A lone tryptophan stands out among the leucines and valines at this site on a cupin domain-containing protein from Alphaproteobacteria. Along with a phenylalanine and a histidine, it belongs to a largely hydrophobic surface of strands, bordered by more polar loops. The binder is an 86-residue helical minibinder. All structures and effects on binding described here are computed, and none has been tested by experiment.

Target sequence: MFVALALAAAQTAVPADLDAVVAAPRNHVVLLENDEVRVLQVTVAPGETEAIHEHRWPSVIHIQSWQPAEDVRYAVRNGRMVELSRTALPAGAPPPAIWSPREEPHAITNKGSAPFRLFRVELKRPPR

Starting binder sequence: MTEEELVELIVFLQAALLGGGPPTEERERRLEALRRRMLELLTAEQAMDFFVEWYYEVARNLEAGRQAPSLDELERMFDEFVRRNR

Folding the sequences together gives this model.
Amino acid sequence: MFVALALAAAQTAVPADLDAVVAAPRNHVVLLENDEVRVLQVTVAPGETEAIHEHRWPSVIHIQSWQPAEDVRYAVRNGRMVELSRTALPAGAPPPAIWSPREEPHAITNKGSAPFRLFRVELKRPPR
Amino acid sequence: MTEEELVELIVFLQAALLGGGPPTEERERRLEALRRRMLELLTAEQAMDFFVEWYYEVARNLEAGRQAPSLDELERMFDEFVRRNR
Repeated sequence: MFVALALAAAQTAVPADLDAVVAAPRNHVVLLENDEVRVLQVTVAPGETEAIHEHRWPSVIHIQSWQPAEDVRYAVRNGRMVELSRTALPAGAPPPAIWSPREEPHAITNKGSAPFRLFRVELKRPPR
Repeated sequence: MTEEELVELIVFLQAALLGGGPPTEERERRLEALRRRMLELLTAEQAMDFFVEWYYEVARNLEAGRQAPSLDELERMFDEFVRRNR
């Protein structure tokens, strides 16, 4: 079976499900989940680039290990993923816990020499 | 995952929010006491329900630009949760 033409089409197509645990399962491991919350262990190895994924729910993020990183943001346009921006994340670690709204499709590249690691505590309903 | 492992993860995440500075012996004792009480007083499902209640409170504070709630608040919310669910 030849995959070359299928790979070209797949690289330009929008995946059916951009949920982080489906689109980037290597980097997003579910630790706990119920109807209200999902807790992810997020890991990006040195030099690794995540597959493109989104974060559908806002989160409390716990930083475990911060590394220099590049964050590339995408949009779906005409059935294709289009790069919108490319931002170097600061080398200095953010506060230990931060608030994150929903995130449109993106991919992190770890530019450091150690793992980029955090927990996401995703809240499946808006904060009341 | 065992109930003990679940409670350990829950309390680890809660302790991470208390942040900053070296941990004191008092803070460590209070967190260990919370862990023990959670295992003694709550089922795994109840521990998850408390985890949810706590994190929605955290989210409300952080989204508003306030700090995460204190250890005093965590302990108070836990005591109230136990009372409501006994």

The binder meets the target with two helices. Helix 1 covers the target's Leu31, Leu32, His62 and Phe119, while helix 3 runs from the target's Leu32 across Val37, Val121 and Val60 to the tryptophan, Trp99. Each mutant is made from the running best, initially the starting design.

The first mutant combines Y56L and A59T in helix 3. Binder Tyr56 hydrogen-bonds to the backbone of target Glu36 and Arg125 and lies against Leu123, Arg125 and Pro127, while binder Ala59 touches target Trp99 and Pro127. The binder with these changes is predicted to underperform the running best by a wide margin. The model cannot place it reliably, so there are no new contacts to read. Leucine lacks tyrosine's hydroxyl and ring, a plausible cause, though the branched threonine may also contribute.

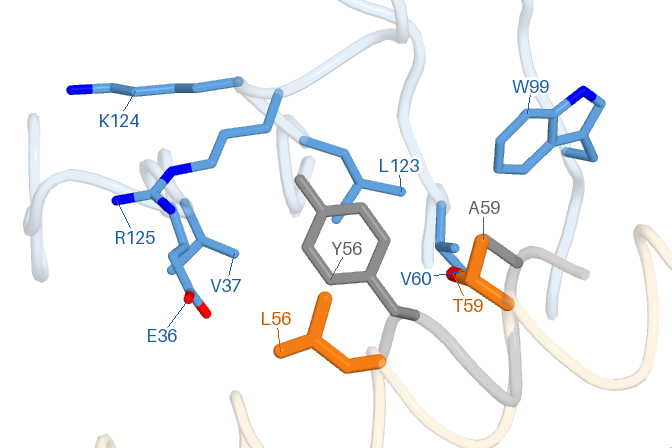
Y56L and A59T near target Glu36, Trp99, Leu123 and Arg125, with old side chains in gray, new ones in orange and target residues in blue. These views use one predicted model apiece and draw its polar contacts as dashes; a bond that most other predictions lack is treated as absent in the text.

Next come L9M and L13N in helix 1, where Leu9 rests on target Leu31 and Leu32, and Leu13 on target Phe119. Upon these changes, the complex is expected to form less readily. Met9 keeps the same partners, but Asn13 only grazes target Val39, His62, Phe119 and Val121. A small polar amide probably suits this greasy patch poorly, although its effect is not separated from the methionine's.

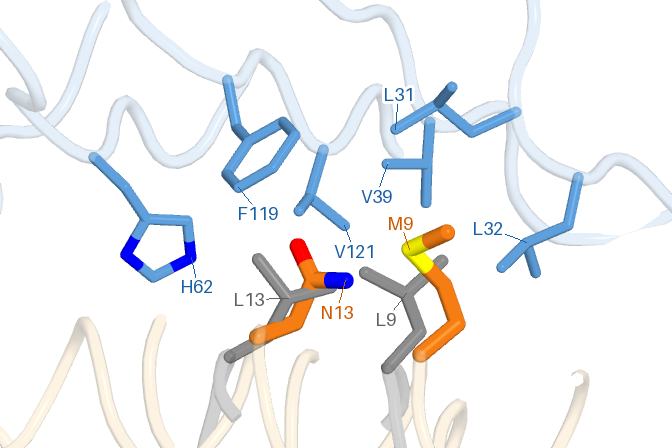
L9M and L13N beside target Leu31, Leu32, Val39 and Phe119.

L31I in helix 2 and W54F in helix 3 alter binder residues that make no lasting contact with the target. The computed verdict is an improved binder, and it becomes the running best. Neither new side chain engages the target. Elsewhere, binder Val52 gains target Pro127 and binder Tyr56 gains target Pro126, while binder Leu62 leaves target Val60 and binder Asp49 approaches the like-charged target Glu36. The helices may settle differently, but the contacts offer no clear explanation.

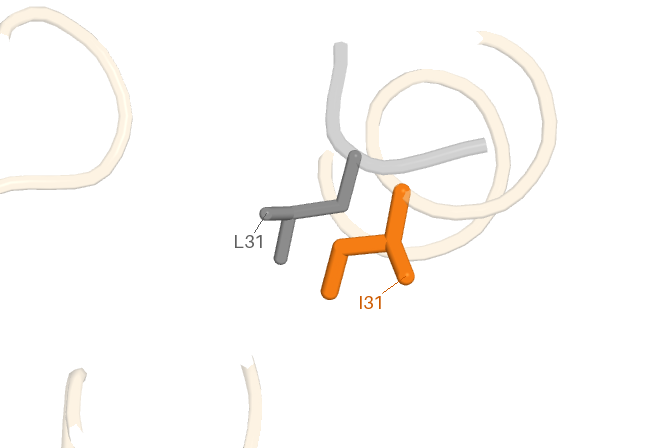
The binder's L31I change, with no target residue close enough to be drawn.

The following mutant pairs A16P in helix 1 with M48F in helix 3. Ala16 brushes target His62, and Met48 sits against target Leu32 and Asn34. This variant is predicted to bind less tightly than the running best. Pro16 skims target His62 and Pro96, and Phe48 adds target Glu33 to the methionine's partners. Proline has no backbone amide hydrogen and tends to distort helices, which may outweigh the added contact, though the rigid phenylalanine could also fit badly.

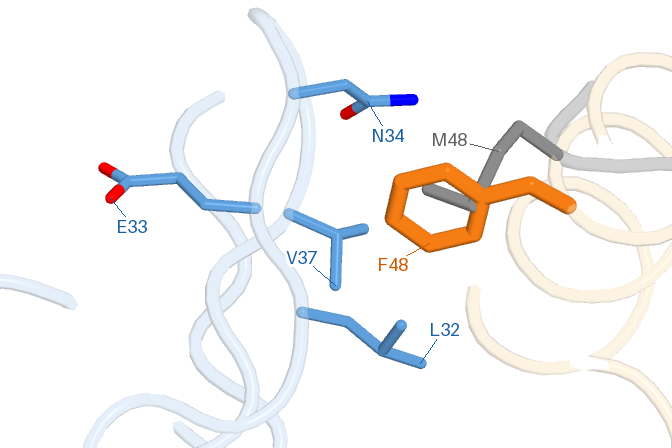
M48F with target Leu32, Glu33, Asn34 and Val37.

M1A, L13R and A59V come together. The binder's terminal Met1 lightly touches target Leu31, Leu13 covers target Val39 and Phe119, and Ala59 just reaches target Val60, Trp99 and Leu123. The modelled verdict is strongly detrimental, and no dependable bound arrangement emerges. Burying arginine's charge among hydrophobic residues is a likely cost, but the other changes cannot be cleared.

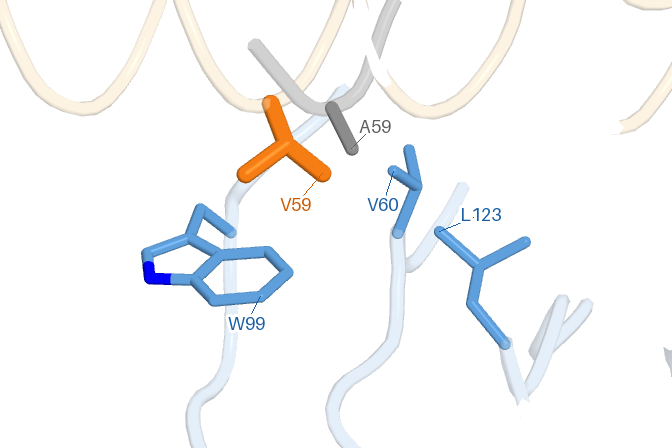
A59V facing target Val60, Trp99 and Leu123.

A59R and E63D lie a turn apart on helix 3. Ala59 is in only glancing contact, whereas Glu63 leans on target Trp99. The variant's predicted engagement with the target fades. Arg59 reaches target Trp99, Leu123 and Pro127, but the shorter Asp63 nearly loses the tryptophan, and binder Val52 and Tyr56 let go of target Pro127 and Pro126, respectively. The long arginine may make its contacts at its neighbours' expense.

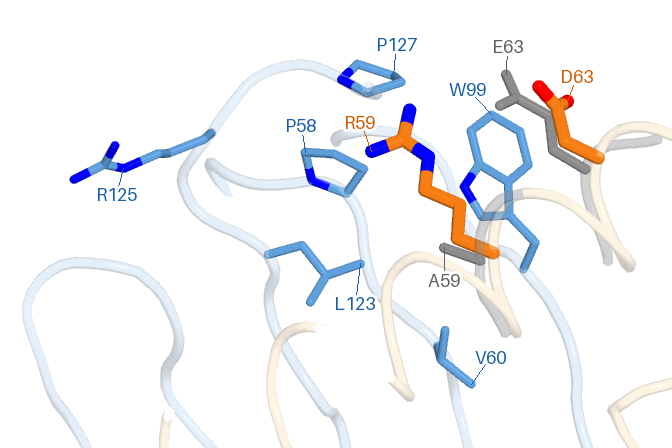
A59R and E63D around target Trp99, Leu123 and Pro127.

Another mutant carries F12D, V52R and Y56S. Phe12 in helix 1 meets target Phe119. In helix 3, Val52 touches target Glu36, Val37 and Pro127, and Tyr56 lies along target Leu123 and the loop after it. This binder is predicted to fall far short of the running best, and its position on the target is uncertain. Serine probably cannot span the gap that tyrosine fills, and arginine may crowd the valine's space, but blame cannot be assigned to any one change.

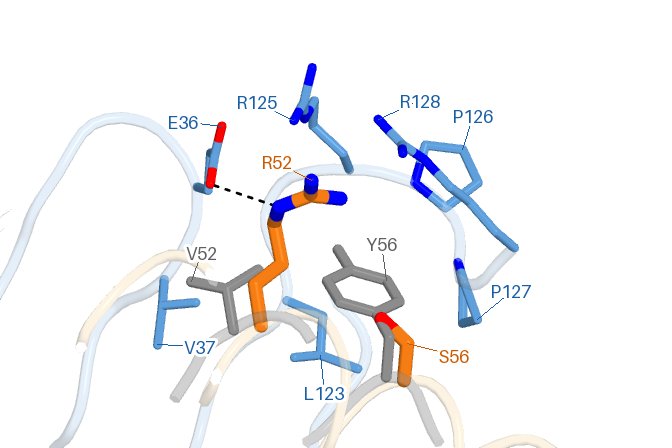
V52R and Y56S near target Glu36, Val37, Leu123, Arg125 and Pro127.

F12E replaces the same ring beside target Phe119, and M38Q changes a helix 2 residue with no regular target partner. With these changes, the complex is expected to form more readily, and both are carried forward. Glu12 still lies against target Phe119. Binder Leu6 and Phe51 pick up target Leu32, binder Ala16 settles onto target His62, and binder Asp49 is no longer close to target Glu36. Glutamate's methylene groups may preserve the contact while its charge faces water, though Gln38 could share the credit.

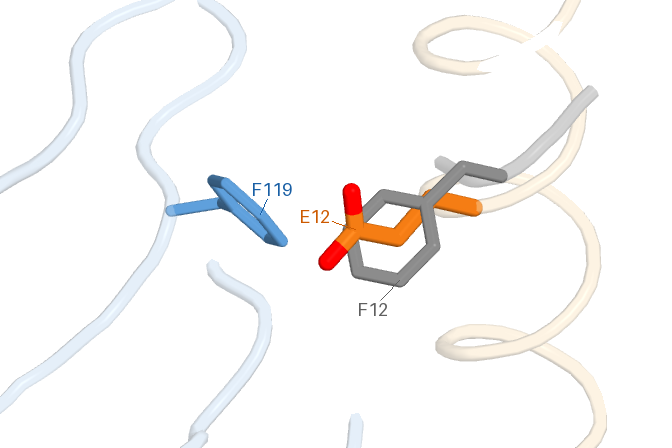
F12E next to target Phe119.

L9Y and V52L enlarge a residue on each contacting helix. Leu9 touches target Leu31 and Leu32, and Val52 touches target Glu36, Val37 and Pro127. The variant is modelled as binding much less tightly than the running best. Tyr9 keeps its partners, but Leu52 loses target Pro127. Binder Met48 and Phe51 also lose target Asn34 and Leu32, respectively, and binder Tyr56 loses a hydrogen bond to the target's Glu36 backbone. The extra bulk may prop the surfaces apart.

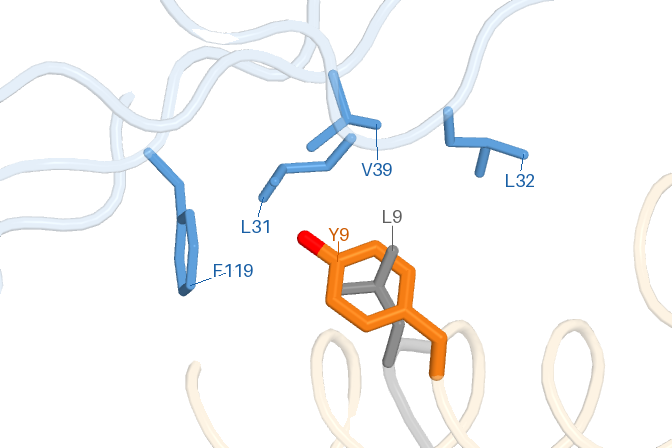
L9Y among target Leu31, Leu32, Val39 and Phe119.

T2S in the binder's opening loop and E8D in helix 1 affect residues with no persistent target contact. The computed verdict is inconsequential, so the running best stays. Ser2 and Asp8 also remain clear of the target, and each presumably preserves enough of the old chemistry to make little difference.

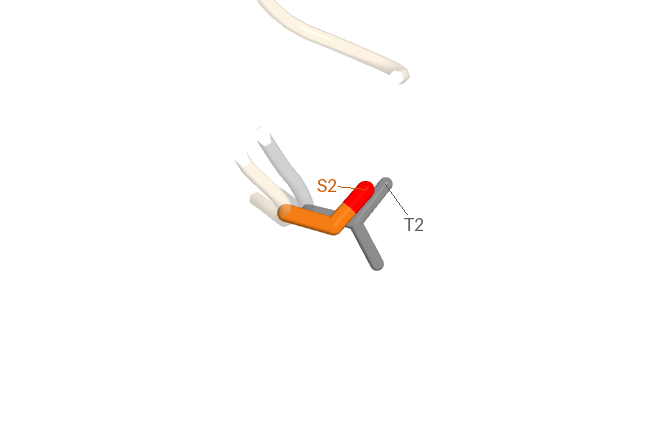
T2S, with no target residue near enough to show.

L42G changes a binder loop residue off the interface, and Y55V replaces a helix 3 tyrosine that touches target Val60, His62 and Val121 and hydrogen-bonds to the histidine. Predicted engagement remains about steady, and the pair is not kept. Val55 retains only target Val121, but the backbone of binder Ala16 now hydrogen-bonds to target His62, and binder Leu17 shifts from that histidine to target Val60. Helix 1 seems to compensate for the missing ring.

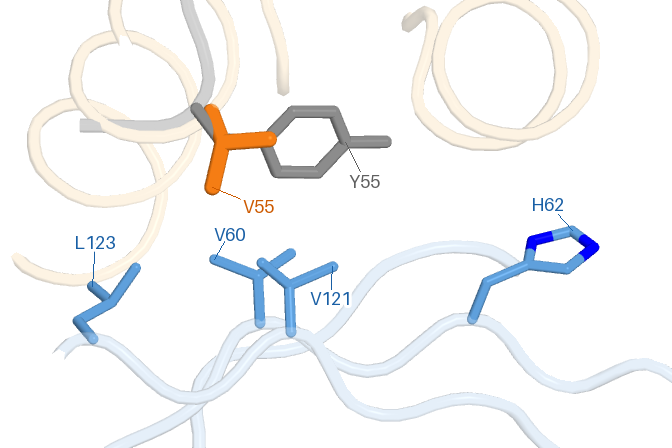
Y55V with target Val60, His62, Val121 and Leu123.

A59L and E63D return to target Trp99, which binder Ala59 brushes and binder Glu63 rests against. The resulting binder is predicted to underperform the running best. Leu59 contacts target Trp99, Leu123 and Pro127, and Asp63 keeps the tryptophan. However, binder Tyr56 loses target Pro126, and binder Leu6 and Phe51 lose target Leu32. Bulk at position 59 may displace the binder, although the arginine and leucine mutants share E63D, which could be responsible too.

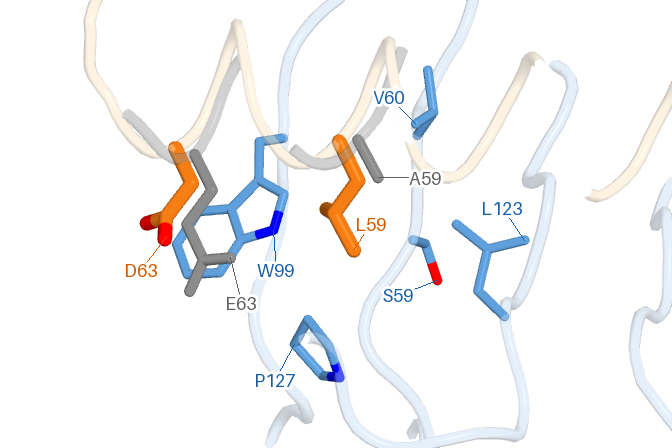
A59L and E63D beside target Val60, Trp99, Leu123 and Pro127.

L6V trims a helix 1 residue touching target Leu32, and L62F enlarges a helix 3 residue touching target Val60, Ala97 and Ile98. Upon these changes, the complex is expected to form about as readily, leaving the running best in place. Val6 still meets target Leu32, while Phe62 lies against target Val60 and Trp99. Both positions appear to tolerate a different hydrophobic shape.

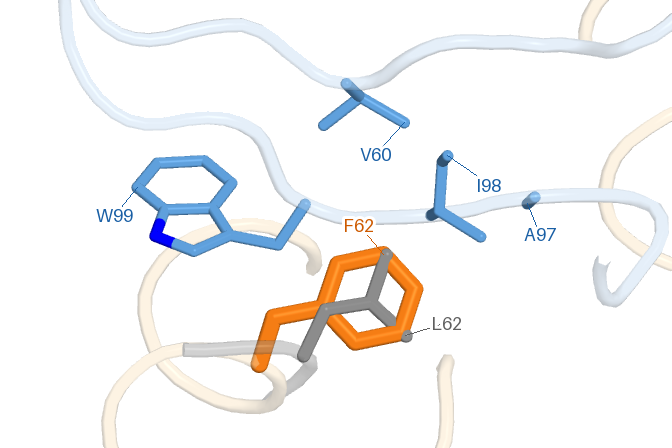
L62F near target Val60, Ala97, Ile98 and Trp99.

The next mutant combines L13Y, L62T and E63Y. Leu13 covers target Val39 and Phe119, Leu62 meets target Val60, Ala97 and Ile98, and Glu63 meets target Trp99. The predicted verdict is a severely impaired binder. Tyr13 adds target Leu31, but binder Leu9 loses target Leu32 and binder Glu12 loses target Phe119. Thr62 and Tyr63 both touch only target Trp99. Crowding under helix 1 and reduced hydrophobic coverage at position 62 are both plausible causes.

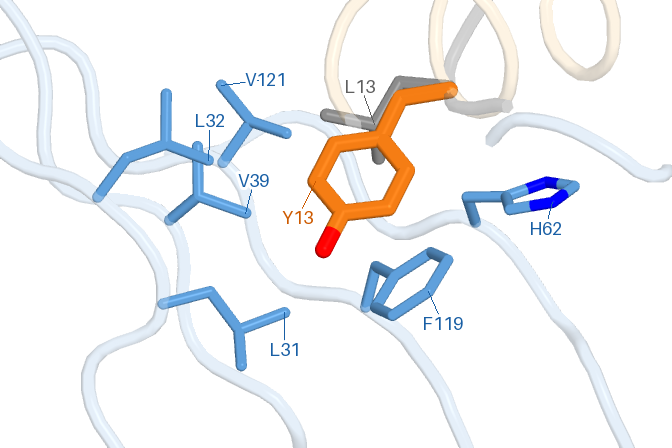
L13Y among target Leu31, Val39, His62 and Phe119.

Y55V now appears with E3K and V7I. Glu3 and Val7 in helix 1 have no stable target contact, while Tyr55 holds its hydrogen bond to target His62 and touches Val60 and Val121. This variant is predicted to bind more tightly than the running best and takes its place. Val55 again keeps only target Val121, the backbone of binder Ala16 bonds to target His62, and binder Leu17 moves to target Val60. Binder Met1 also gains target Leu32, though Lys3 and Ile7 stay off the target. The repeated rearrangement probably follows from Y55V, but its earlier tie suggests that the gain depends on the accompanying changes.

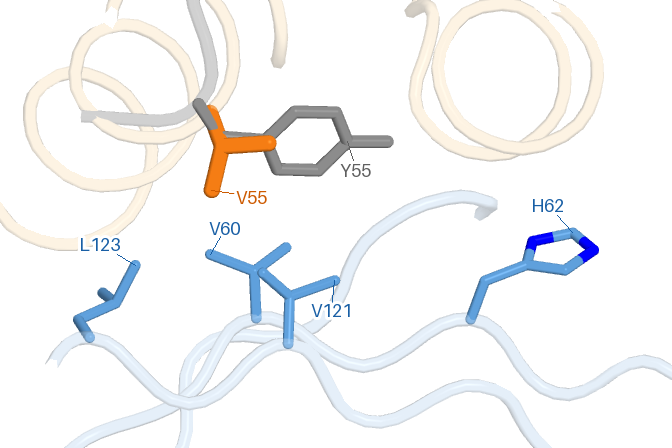
Y55V facing target Val60, His62, Val121 and Leu123.

L62I alters a helix 3 leucine now touching target Ala97, Ile98 and Trp99, and A68V alters a binder loop residue that grazes target Ala97. The pair is computed to be inconsequential and is not retained. Ile62 adds target Val60, and Val68 sits against target Pro96 and Ala97. Meanwhile binder Leu6 loses target Leu32 and binder Val58 loses target Val60, so gains and losses may cancel.

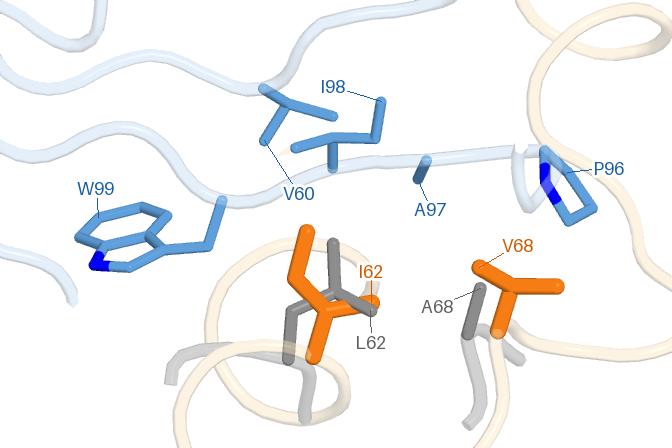
L62I and A68V with target Val60, Pro96, Ala97, Ile98 and Trp99.

A16L and A59V enlarge two binder alanines. Ala16 touches target His62 and bonds to it through the backbone, and Ala59 rests on target Trp99. The variant's engagement is expected to fade. Leu16 keeps the histidine and adds target Phe119, and Val59 keeps target Trp99, to which binder Glu63 gains a hydrogen bond. Yet binder Glu12 loses target Phe119, and binder Leu17 loses target Val60 and Ala97. Either larger side chain may keep the helices from seating closely.

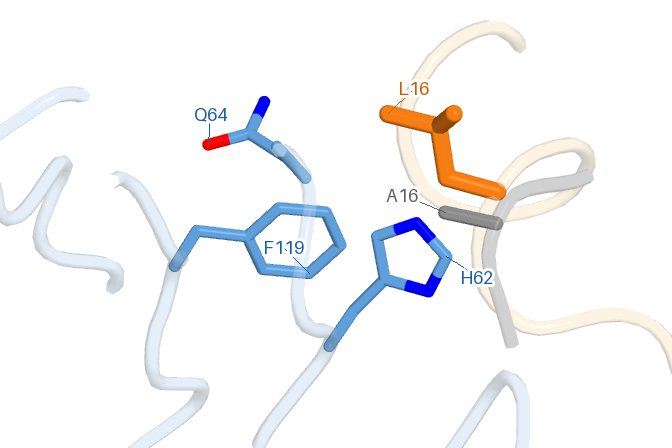
A16L beside target His62, Gln64 and Phe119.

The overall best design carries E3K, V7I, F12E, L31I, M38Q, W54F and Y55V. It is predicted to bind far better than the starting design, and its interface is modelled with confidence.

Final binder sequence: MTKEELIELIVELQAALLGGGPPTEERERRIEALRRRQLELLTAEQAMDFFVEFVYEVARNLEAGRQAPSLDELERMFDEFVRRNR

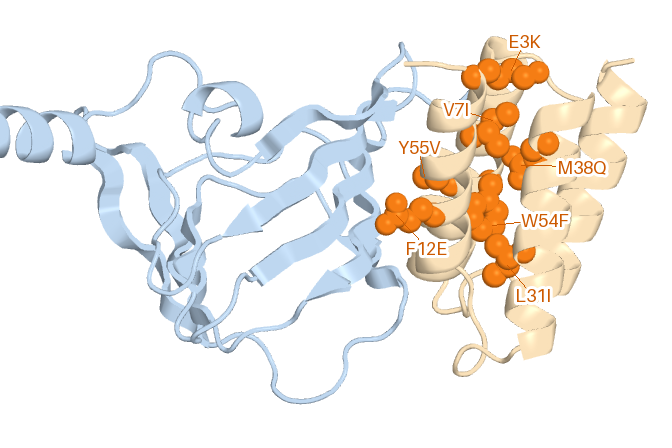
The whole final complex, with the target in pale blue, the binder in pale orange and side chains that differ from the start as orange spheres.

Against this target, the predictions favor a close fit of moderately sized hydrophobic side chains. On binder helix 1, Leu6, Leu9 and Leu13 cover target Leu31, Leu32, Val39 and Phe119, and Leu17 reaches target Val60 and Ala97. On binder helix 3, Met48, Phe51 and Val52 cover the target from Leu32 to Val39, and Tyr56 supplies a ring for the target's Leu123 to Pro127 stretch, with hydrogen bonds to the backbone of Glu36, Lys124 and Arg125. Alanine is favored at binder positions 16 and 59, opposite target His62 and Trp99. Binder position 12 accepts glutamate, 55 accepts valine, 62 accepts leucine, isoleucine or phenylalanine, and 63 fares best as glutamate.

Because the changes came in groups, the warnings are inferences. The predictions favor avoiding polar or bulky residues at binder position 13, larger side chains at 16, 52 and 59, and the loss of Tyr56, since a side chain that gains contacts here often seems to cost its neighbours theirs.